The target is a bacterial 8-oxo-dGTP diphosphatase: MVKVIRVVGAVIEHQGRILACRRHPDKAEGGKWEFPGGKVEPGETPQQALSREISEELDIHDAKVRDLVTRATTQSGDKRIDLACYQVDVTTLPSSSTDHDSMKWCTREQLSTLNWARADLPTVEKLTTRAATHESYSDRSKDAQR

The starting binder is an antibody Fv: VH: QVQLQQSDAELVKPGASVKISCKASGYTFKYVFMHWAKQKPEQGLEWIGYIVLLNGNTKYNEKFKGKATLTADKSSSTAYMQLNSLTSEDSAVYFCKRVPPDHWGQGTTLTVSS VL: DIQMTQSPASLSVSVGETVTITCRASENIEGELAWYQQKQGKSPQLLVYAHSKLADGVPSRFSGSGSGTQYSLKINSLQSEDFGSYYCQHLYDPPETFGGGTRLEIK

Structure prediction before any mutation:
């Protein structure tokens, strides 16, 4: 039986820039970039887990978890990582993180220049793919699905 | 190790209010959801809602809005549920449940009898 | 609100048998389902979360499965300590409703 680790991540956007966080070198996959978040604990919904992780890591206690951006499973050694990334609205911008040694506010173009953890790549690809034809639309009925 | 201790059983008259407590100890997370559930023998379990101990944010099942009020005292790690305008339909065992980790209190039996 | 339909309501079985309990959600809950065991006079205890993950300390004879709207709890080689009531709960969208329960009794 393959072990699946359930993880959530936050896409925090401010003035067209998205927050990326670099893992502390002493942590697993240290030095790689990720969306801030963490594991879903037993009994939590994904959104509850994300609210808790943002509070614990970024000291933001009033974050609003919005729509799912991407959910994807990737292989990591003997484990599979099921990462769900959500849009998150904050009223206070984070200034530090307990689990990260660097934070960067990236344009969508700049996201692709960072050395991302493998599990975060599907979300990075979603955020950077052909945004000019689908970006800014709230209408999901456009024929772009085809 | 997480432990949840609920207040003792209550016997009350219709129309009264009651406040049930749930004290948490041994937990490692400060951003904690304290859920509440109602259990009648013939009707199973009903989810009432939750409160976040850190900031007091709540979410209620619509069925229990106006009946139940959830509060918390962060300094004592205690959550409270007040039930108002009691009727015989409120007689049940009430559980608190902490997440994370998923742990249940022992239950508080409420009997509403004239 | 998402309705959880649990079946059967009760079972009478012998030690060593295999039991399957099912829950149907009225809507897709995307695997966000938990199973609880409750012994008479006690509080519920988590057995399974995320439809198929065992909680810490739960014996491997318990397993969860399912997807979408259909989920099952299976107990292989039933032990005397497994008798009691079982509940599913979705953790998808509030209200986080429970199934009606299954009472598992000694035959």

The site centers on a target loop, Glu41 to Thr45, and the helix that follows it, with Arg6 and His61 nearby. Binder residues carry H: or L: for the heavy or light chain and are numbered sequentially along each; target residues have no prefix. Every structure and outcome here is computed, and none comes from an experiment.

What happens to binding with glutamate in place of H:Tyr50, which grazes Gln48?

Prediction: It gets much weaker. No reliable pose emerges, perhaps because this spot needs an uncharged ring.

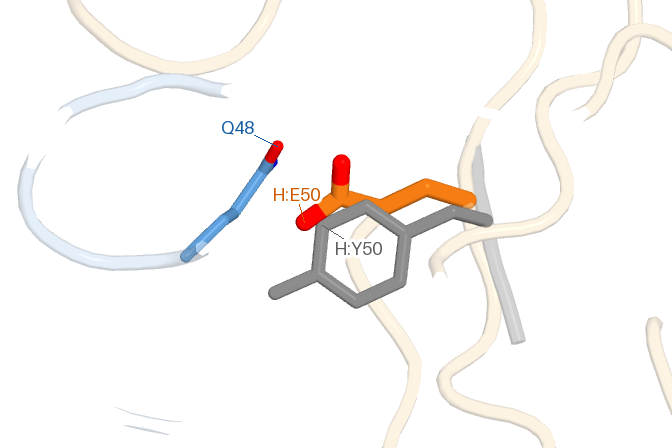
Glutamate (orange) in place of H:Tyr50 (gray), overlaid on the earlier pose beside the target's Gln48 (blue). Only one of the repeated predictions is pictured each time, with dashes for its possible hydrogen bonds; the text follows the consensus of the predictions, so the two can differ.

H:Lys30 brushes Asp59 and His61, H:Tyr31 lies against Ser51, Arg52 and Ser55, H:Asn55 hydrogen-bonds to the His61 backbone, and L:Leu91 rests on Gly43. Is it beneficial to put arginine, proline, leucine and glutamate in their respective places?

Prediction: No, it is very detrimental, and the binder's position becomes uncertain. Leucine's side chain cannot hydrogen-bond and proline constrains the backbone, but any of the four could be responsible.

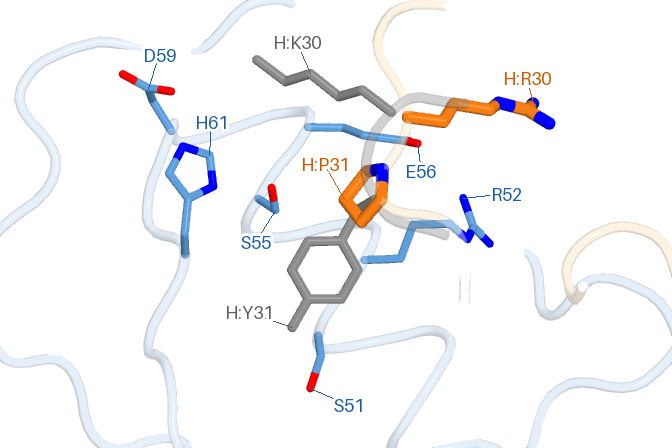
Proline at H:31 and arginine at H:30, overlaid on the earlier pose near Arg52, Ser55, Asp59 and His61.

Good or bad for binding: arginine alone in place of H:Tyr31, against Ser51, Arg52 and Ser55?

Prediction: Very bad. There is no convincing complex, plausibly because the new positive charge faces Arg52.

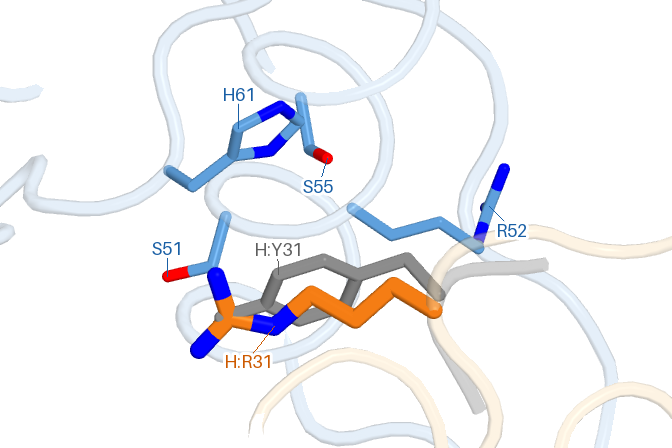
Arginine in place of H:Tyr31, with Ser51, Arg52, Ser55 and His61.

Is arginine in place of H:Tyr50, at the edge of Gln48, a help, a hindrance or neither?

Prediction: A major hindrance, with no dependable pose. Both charges have now failed here, which suggests a need for the ring's shape or neutrality.

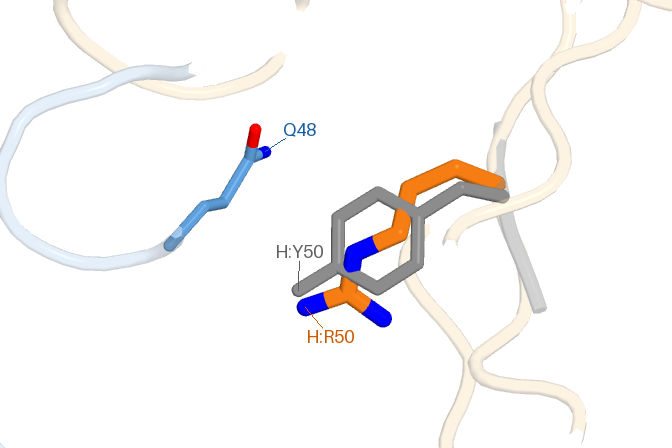
Arginine in place of H:Tyr50, overlaid on the earlier pose beside Gln48.

What happens to binding with aspartate in place of L:Pro94, a CDR-L3 residue with no lasting target contact?

Prediction: It improves greatly, making this the best design so far. The aspartate hydrogen-bonds to Gln48. H:Tyr50 also settles against Gln48, L:Leu91 reaches Thr45, and the L:Glu30 backbone bonds to Arg71, while packing is lost between H:Phe29 and Arg52 and from L:Ala50 and L:Lys53 to Arg6. A carboxylate suits glutamine's amide, and removing proline may let the loop adjust.

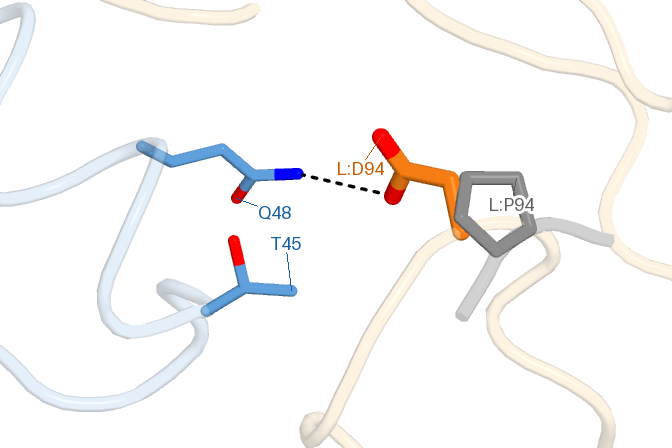
Aspartate in place of L:Pro94, with Thr45 and Gln48.

Can glycine in place of H:Pro101 and aspartate in place of L:Ser52 be regarded as beneficial? Neither old residue touches the target steadily.

Prediction: Yes, and both are carried forward. H:Gly101 forms a backbone-to-backbone hydrogen bond with Pro42, L:Ala50 regains Arg6, and L:Asp52 makes no stable contact. Glycine has the backbone NH that proline lacks, a likely explanation, although neither replacement is tested alone.

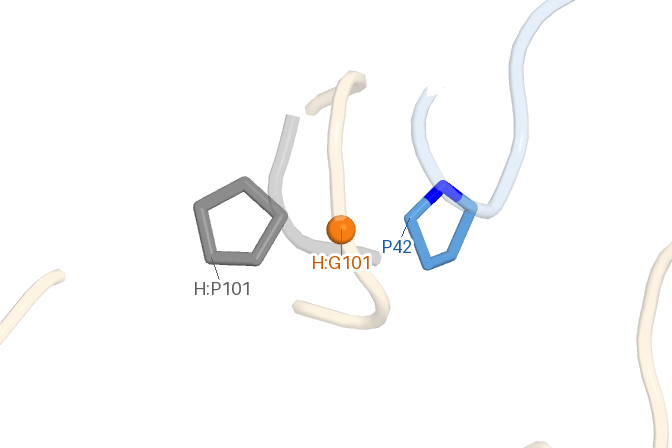
Glycine in place of H:Pro101, with Pro42.

H:Tyr31 now touches His61 as well as the helix, H:Val99 covers Gly43 and Glu44, L:Leu91 covers Gly43 and Thr45, and L:Asp94 now only skims Thr45 and Gln48. Good or bad: lysine, isoleucine, phenylalanine and tyrosine in their respective places?

Prediction: Very bad, with no clear binding mode. Lysine near Arg52 and extra bulk against the target loop are both suspects.

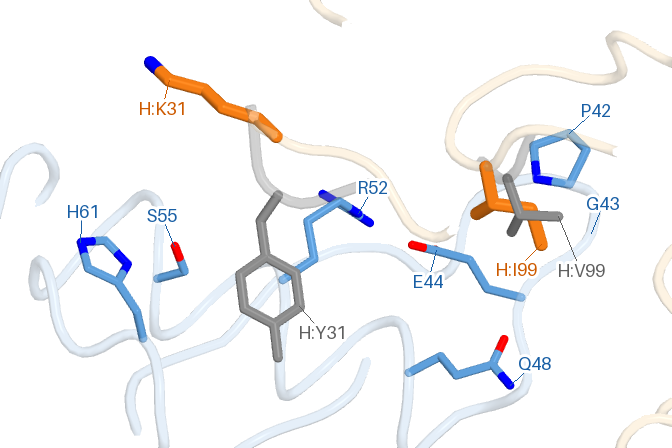
Lysine at H:31 and isoleucine at H:99, overlaid on the earlier pose near Gly43, Glu44, Arg52 and Ser55.

What is the verdict on phenylalanine in place of H:Tyr50, which leans on Gln48, plus isoleucine in place of L:Tyr49, a framework residue against Pro42?

Prediction: A hindrance. Phenylalanine keeps the Gln48 contact, but isoleucine loses Pro42. Aromatic rings stack well on proline, so that loss may be the cause, though the missing hydroxyl at H:50 could also matter.

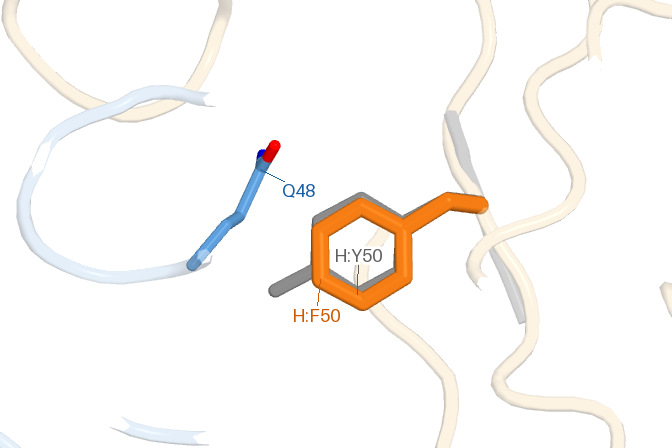
Phenylalanine in place of H:Tyr50, with Gln48.

What happens with methionine in place of H:Tyr31, on the helix and His61, and proline back in place of L:Asp94, beside Thr45 and Gln48?

Prediction: Binding gets weaker. Methionine keeps tyrosine's partners, H:Phe29 meets Glu41 and Arg52, and H:Lys30 gains a salt bridge to Asp59, yet proline holds no contact. Undoing the earlier gain at L:94 probably contributes.

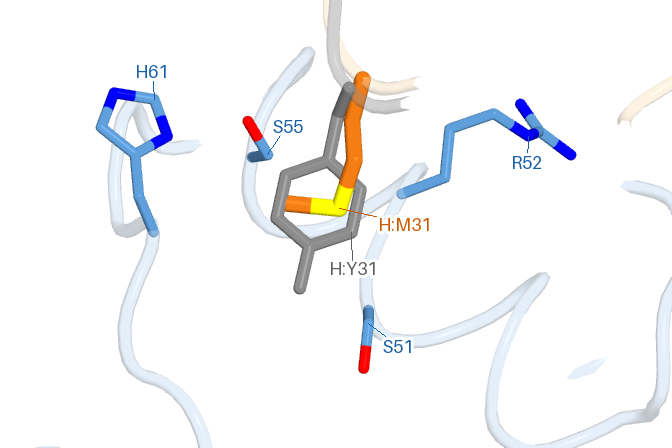
Methionine in place of H:Tyr31, with Ser51, Arg52, Ser55 and His61.

Is there a benefit to phenylalanine in place of the helix-facing H:Tyr31, with leucine in place of H:Gly101, the backbone partner of Pro42?

Prediction: No, the pair is detrimental. Phenylalanine touches the same residues, leucine keeps the hydrogen bond while packing against Glu41 and Pro42, and H:Asp102 engages Pro42 and Gly43. These contacts do not explain the decline.

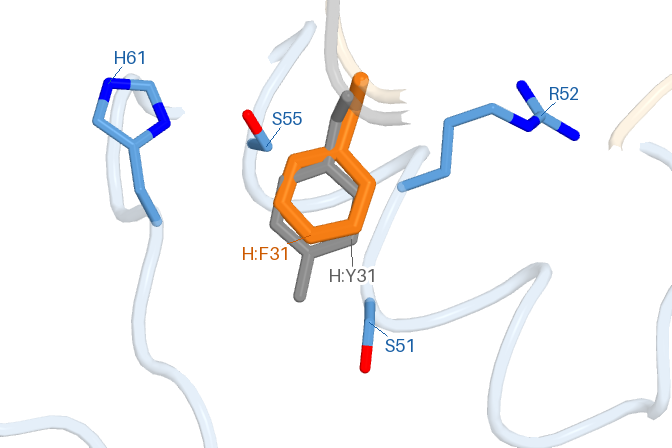
Phenylalanine in place of H:Tyr31, with Ser51, Arg52, Ser55 and His61.

Good or bad: glutamate in place of H:Tyr31 on the helix, aspartate in place of H:Gly101 at Pro42, and valines in place of H:Phe33, which presses on Gln48, and L:Asp94, which skims it?

Prediction: Very bad. The binder finds no settled position, possibly because two rings leave the helix and a negative charge arrives near Glu41.

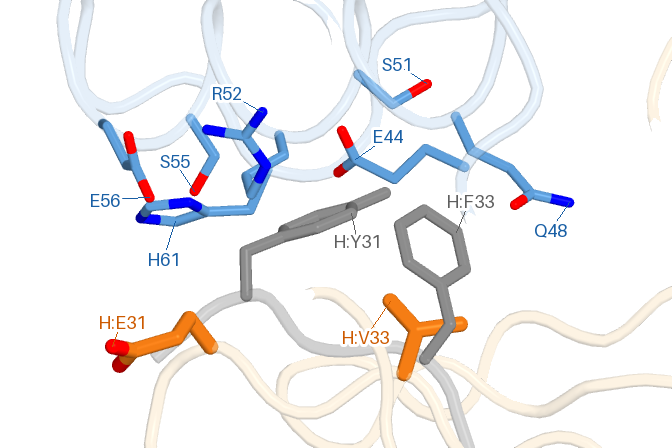
Glutamate at H:31 and valine at H:33, overlaid on the earlier pose near Glu44, Gln48, Arg52 and Ser55.

Does threonine in place of H:Val99, over Gly43 and Glu44, help or hinder?

Prediction: Neither, really, so valine stays. Threonine holds Gly43 but lets go of Glu44. Its similar branched shape probably makes it an adequate substitute.

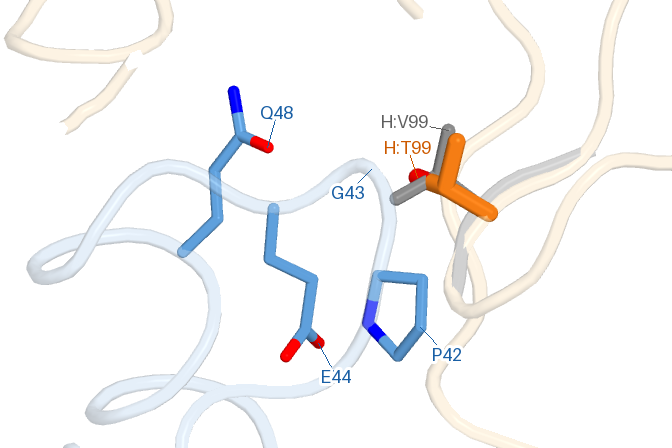
Threonine in place of H:Val99, with Pro42, Gly43, Glu44 and Gln48.

What happens with glycine in place of L:Leu91, which sits on Gly43 and Thr45, and asparagine in place of L:Asp93, which brushes Thr45 and Gln47?

Prediction: Binding gets much weaker, and no trustworthy pose remains. Removing leucine's side chain may leave a hollow against the target loop, although this variant does not separate the two replacements.

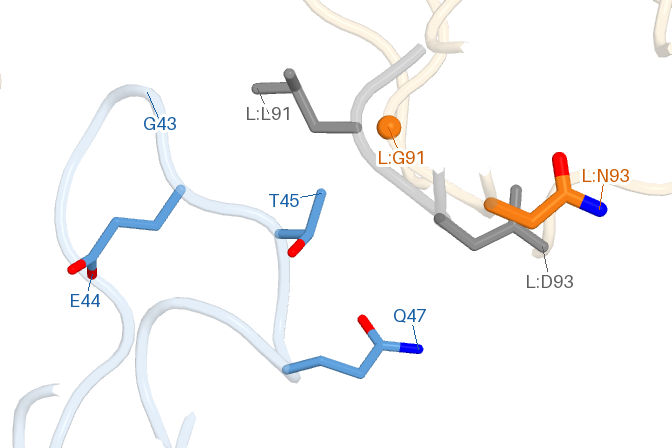
Glycine at L:91 and asparagine at L:93, overlaid on the earlier pose near Gly43, Thr45 and Gln47.

H:Phe33 rests on Gln48 and L:Leu91 on Gly43 and Thr45, while L:Asp93 and L:Asp94 lightly touch Thr45 and the helix. Are leucine, isoleucine, serine and tyrosine beneficial in their respective places?

Prediction: No, together they are detrimental. Leucine keeps Gln48, tyrosine hydrogen-bonds to it, isoleucine shifts to Glu44 and Thr45, and serine loses touch. H:Phe29 and H:Lys30 gain contacts, but H:Tyr50 leaves Gln48, and L:Glu32 loses Pro46 and a salt bridge to Arg71. Those losses may outweigh the gains.

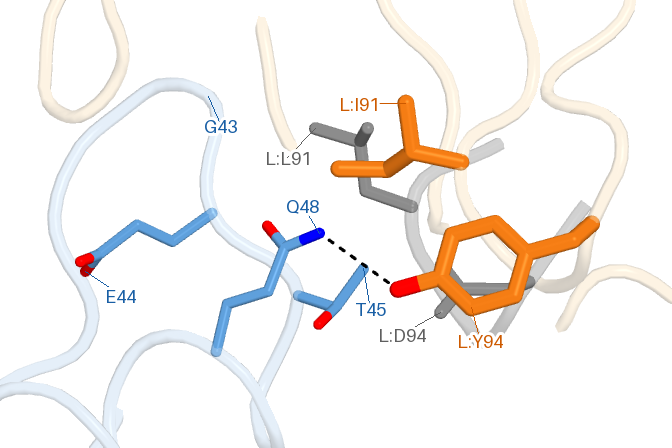
Isoleucine at L:91 and tyrosine at L:94, with Gly43, Glu44, Thr45 and Gln48.

Good or bad: phenylalanine in place of H:Tyr50 and arginine in place of L:Asp94, both neighbors of Gln48?

Prediction: Very bad, with no credible complex. A long, positive side chain may fit poorly where aspartate sat, but both variants with H:Phe50 fare worse, so it may share the blame.

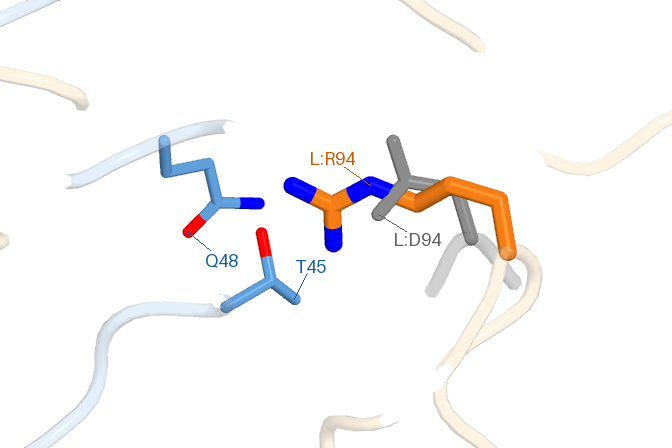
Arginine in place of L:Asp94, overlaid on the earlier pose near Thr45 and Gln48.

H:Phe33, H:Tyr50 and L:Asp94 surround Gln48, and H:Lys97 just reaches Gly43. Are methionine, valine, asparagine and serine in their respective places a help or a hindrance?

Prediction: A major hindrance. The binder cannot be placed with confidence, perhaps because Gln48 loses both aromatic partners at once.

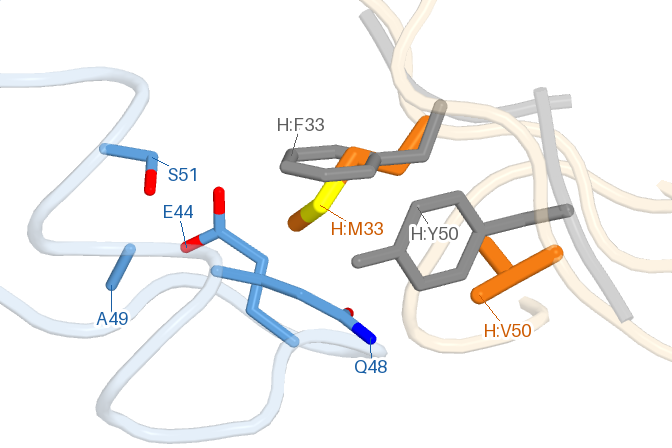
Methionine at H:33 and valine at H:50, overlaid on the earlier pose near Glu44, Gln48 and Ser51.

H:Val99 covers Gly43 and Glu44, L:Lys53 hydrogen-bonds to the Val4 backbone, L:Ala55 has no regular partner, and L:Asp93 grazes Thr45 and Gln47. What happens with threonine, asparagine, methionine and asparagine in their respective places?

Prediction: Binding improves, and all four are kept. H:Thr99 touches Gly43, L:Asn53 gives up the Val4 bond, L:Met55 reaches Pro42, and L:Asn93 stays at the fringe. Threonine alone changes little, so methionine's nonpolar contact is an appealing explanation, though no variant isolates it.

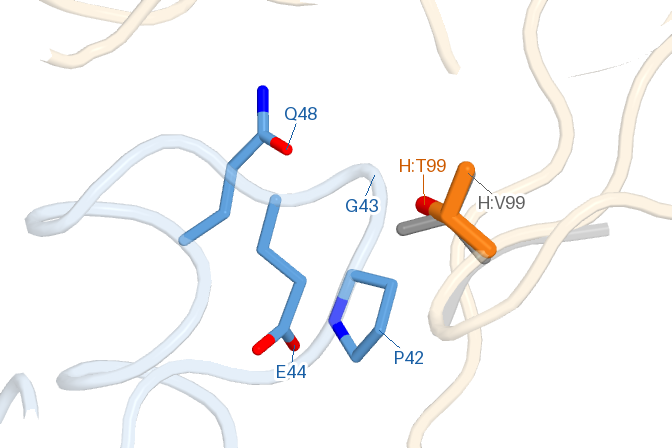
Threonine in place of H:Val99, with Pro42, Gly43, Glu44 and Gln48.

That last variant is the best overall: VH: QVQLQQSDAELVKPGASVKISCKASGYTFKYVFMHWAKQKPEQGLEWIGYIVLLNGNTKYNEKFKGKATLTADKSSSTAYMQLNSLTSEDSAVYFCKRTPGDHWGQGTTLTVSS VL: DIQMTQSPASLSVSVGETVTITCRASENIEGELAWYQQKQGKSPQLLVYAHDNLMDGVPSRFSGSGSGTQYSLKINSLQSEDFGSYYCQHLYNDPETFGGGTRLEIK

It carries H:Thr99, H:Gly101, L:Asp52, L:Asn53, L:Met55, L:Asn93 and L:Asp94. It is predicted to bind far better than the start, with a confidently modelled interface.

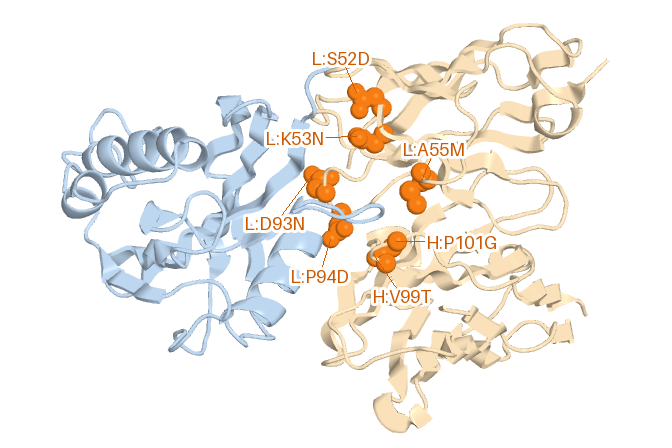
The final complex, with the target pale blue, the binder pale orange and side chains that differ from the start as orange spheres.

So what does this target want from a binder? Along the helix, the predictions favor aromatic rings: H:Tyr31 against Ser51, Arg52 and Ser55, and H:Phe33 and H:Tyr50 around Gln48, which also hydrogen-bonds to L:Glu96. Nearby, aspartate in place of L:Pro94 is the clearest single gain, even though its own hydrogen bond does not persist.

Along the loop, they favor a backbone hydrogen bond from H:Gly101 to Pro42, with aromatic and nonpolar cover from L:Tyr49 and L:Met55. Gly43 suits medium-sized side chains, leucine at L:91 and valine or threonine at H:99, while H:Pro100 lies against Glu41, Glu44 and Arg52. At the edges, the best model pairs acidic L:Glu32 with Arg6 and Arg71, and H:Leu54 and H:Asn55 with His61.

The predictions argue most directly against a charge at H:50 or arginine at H:31. Combined replacements also caution against stripping away the rings or greatly changing the size of L:91, and extra contacts alone do not guarantee better predicted binding.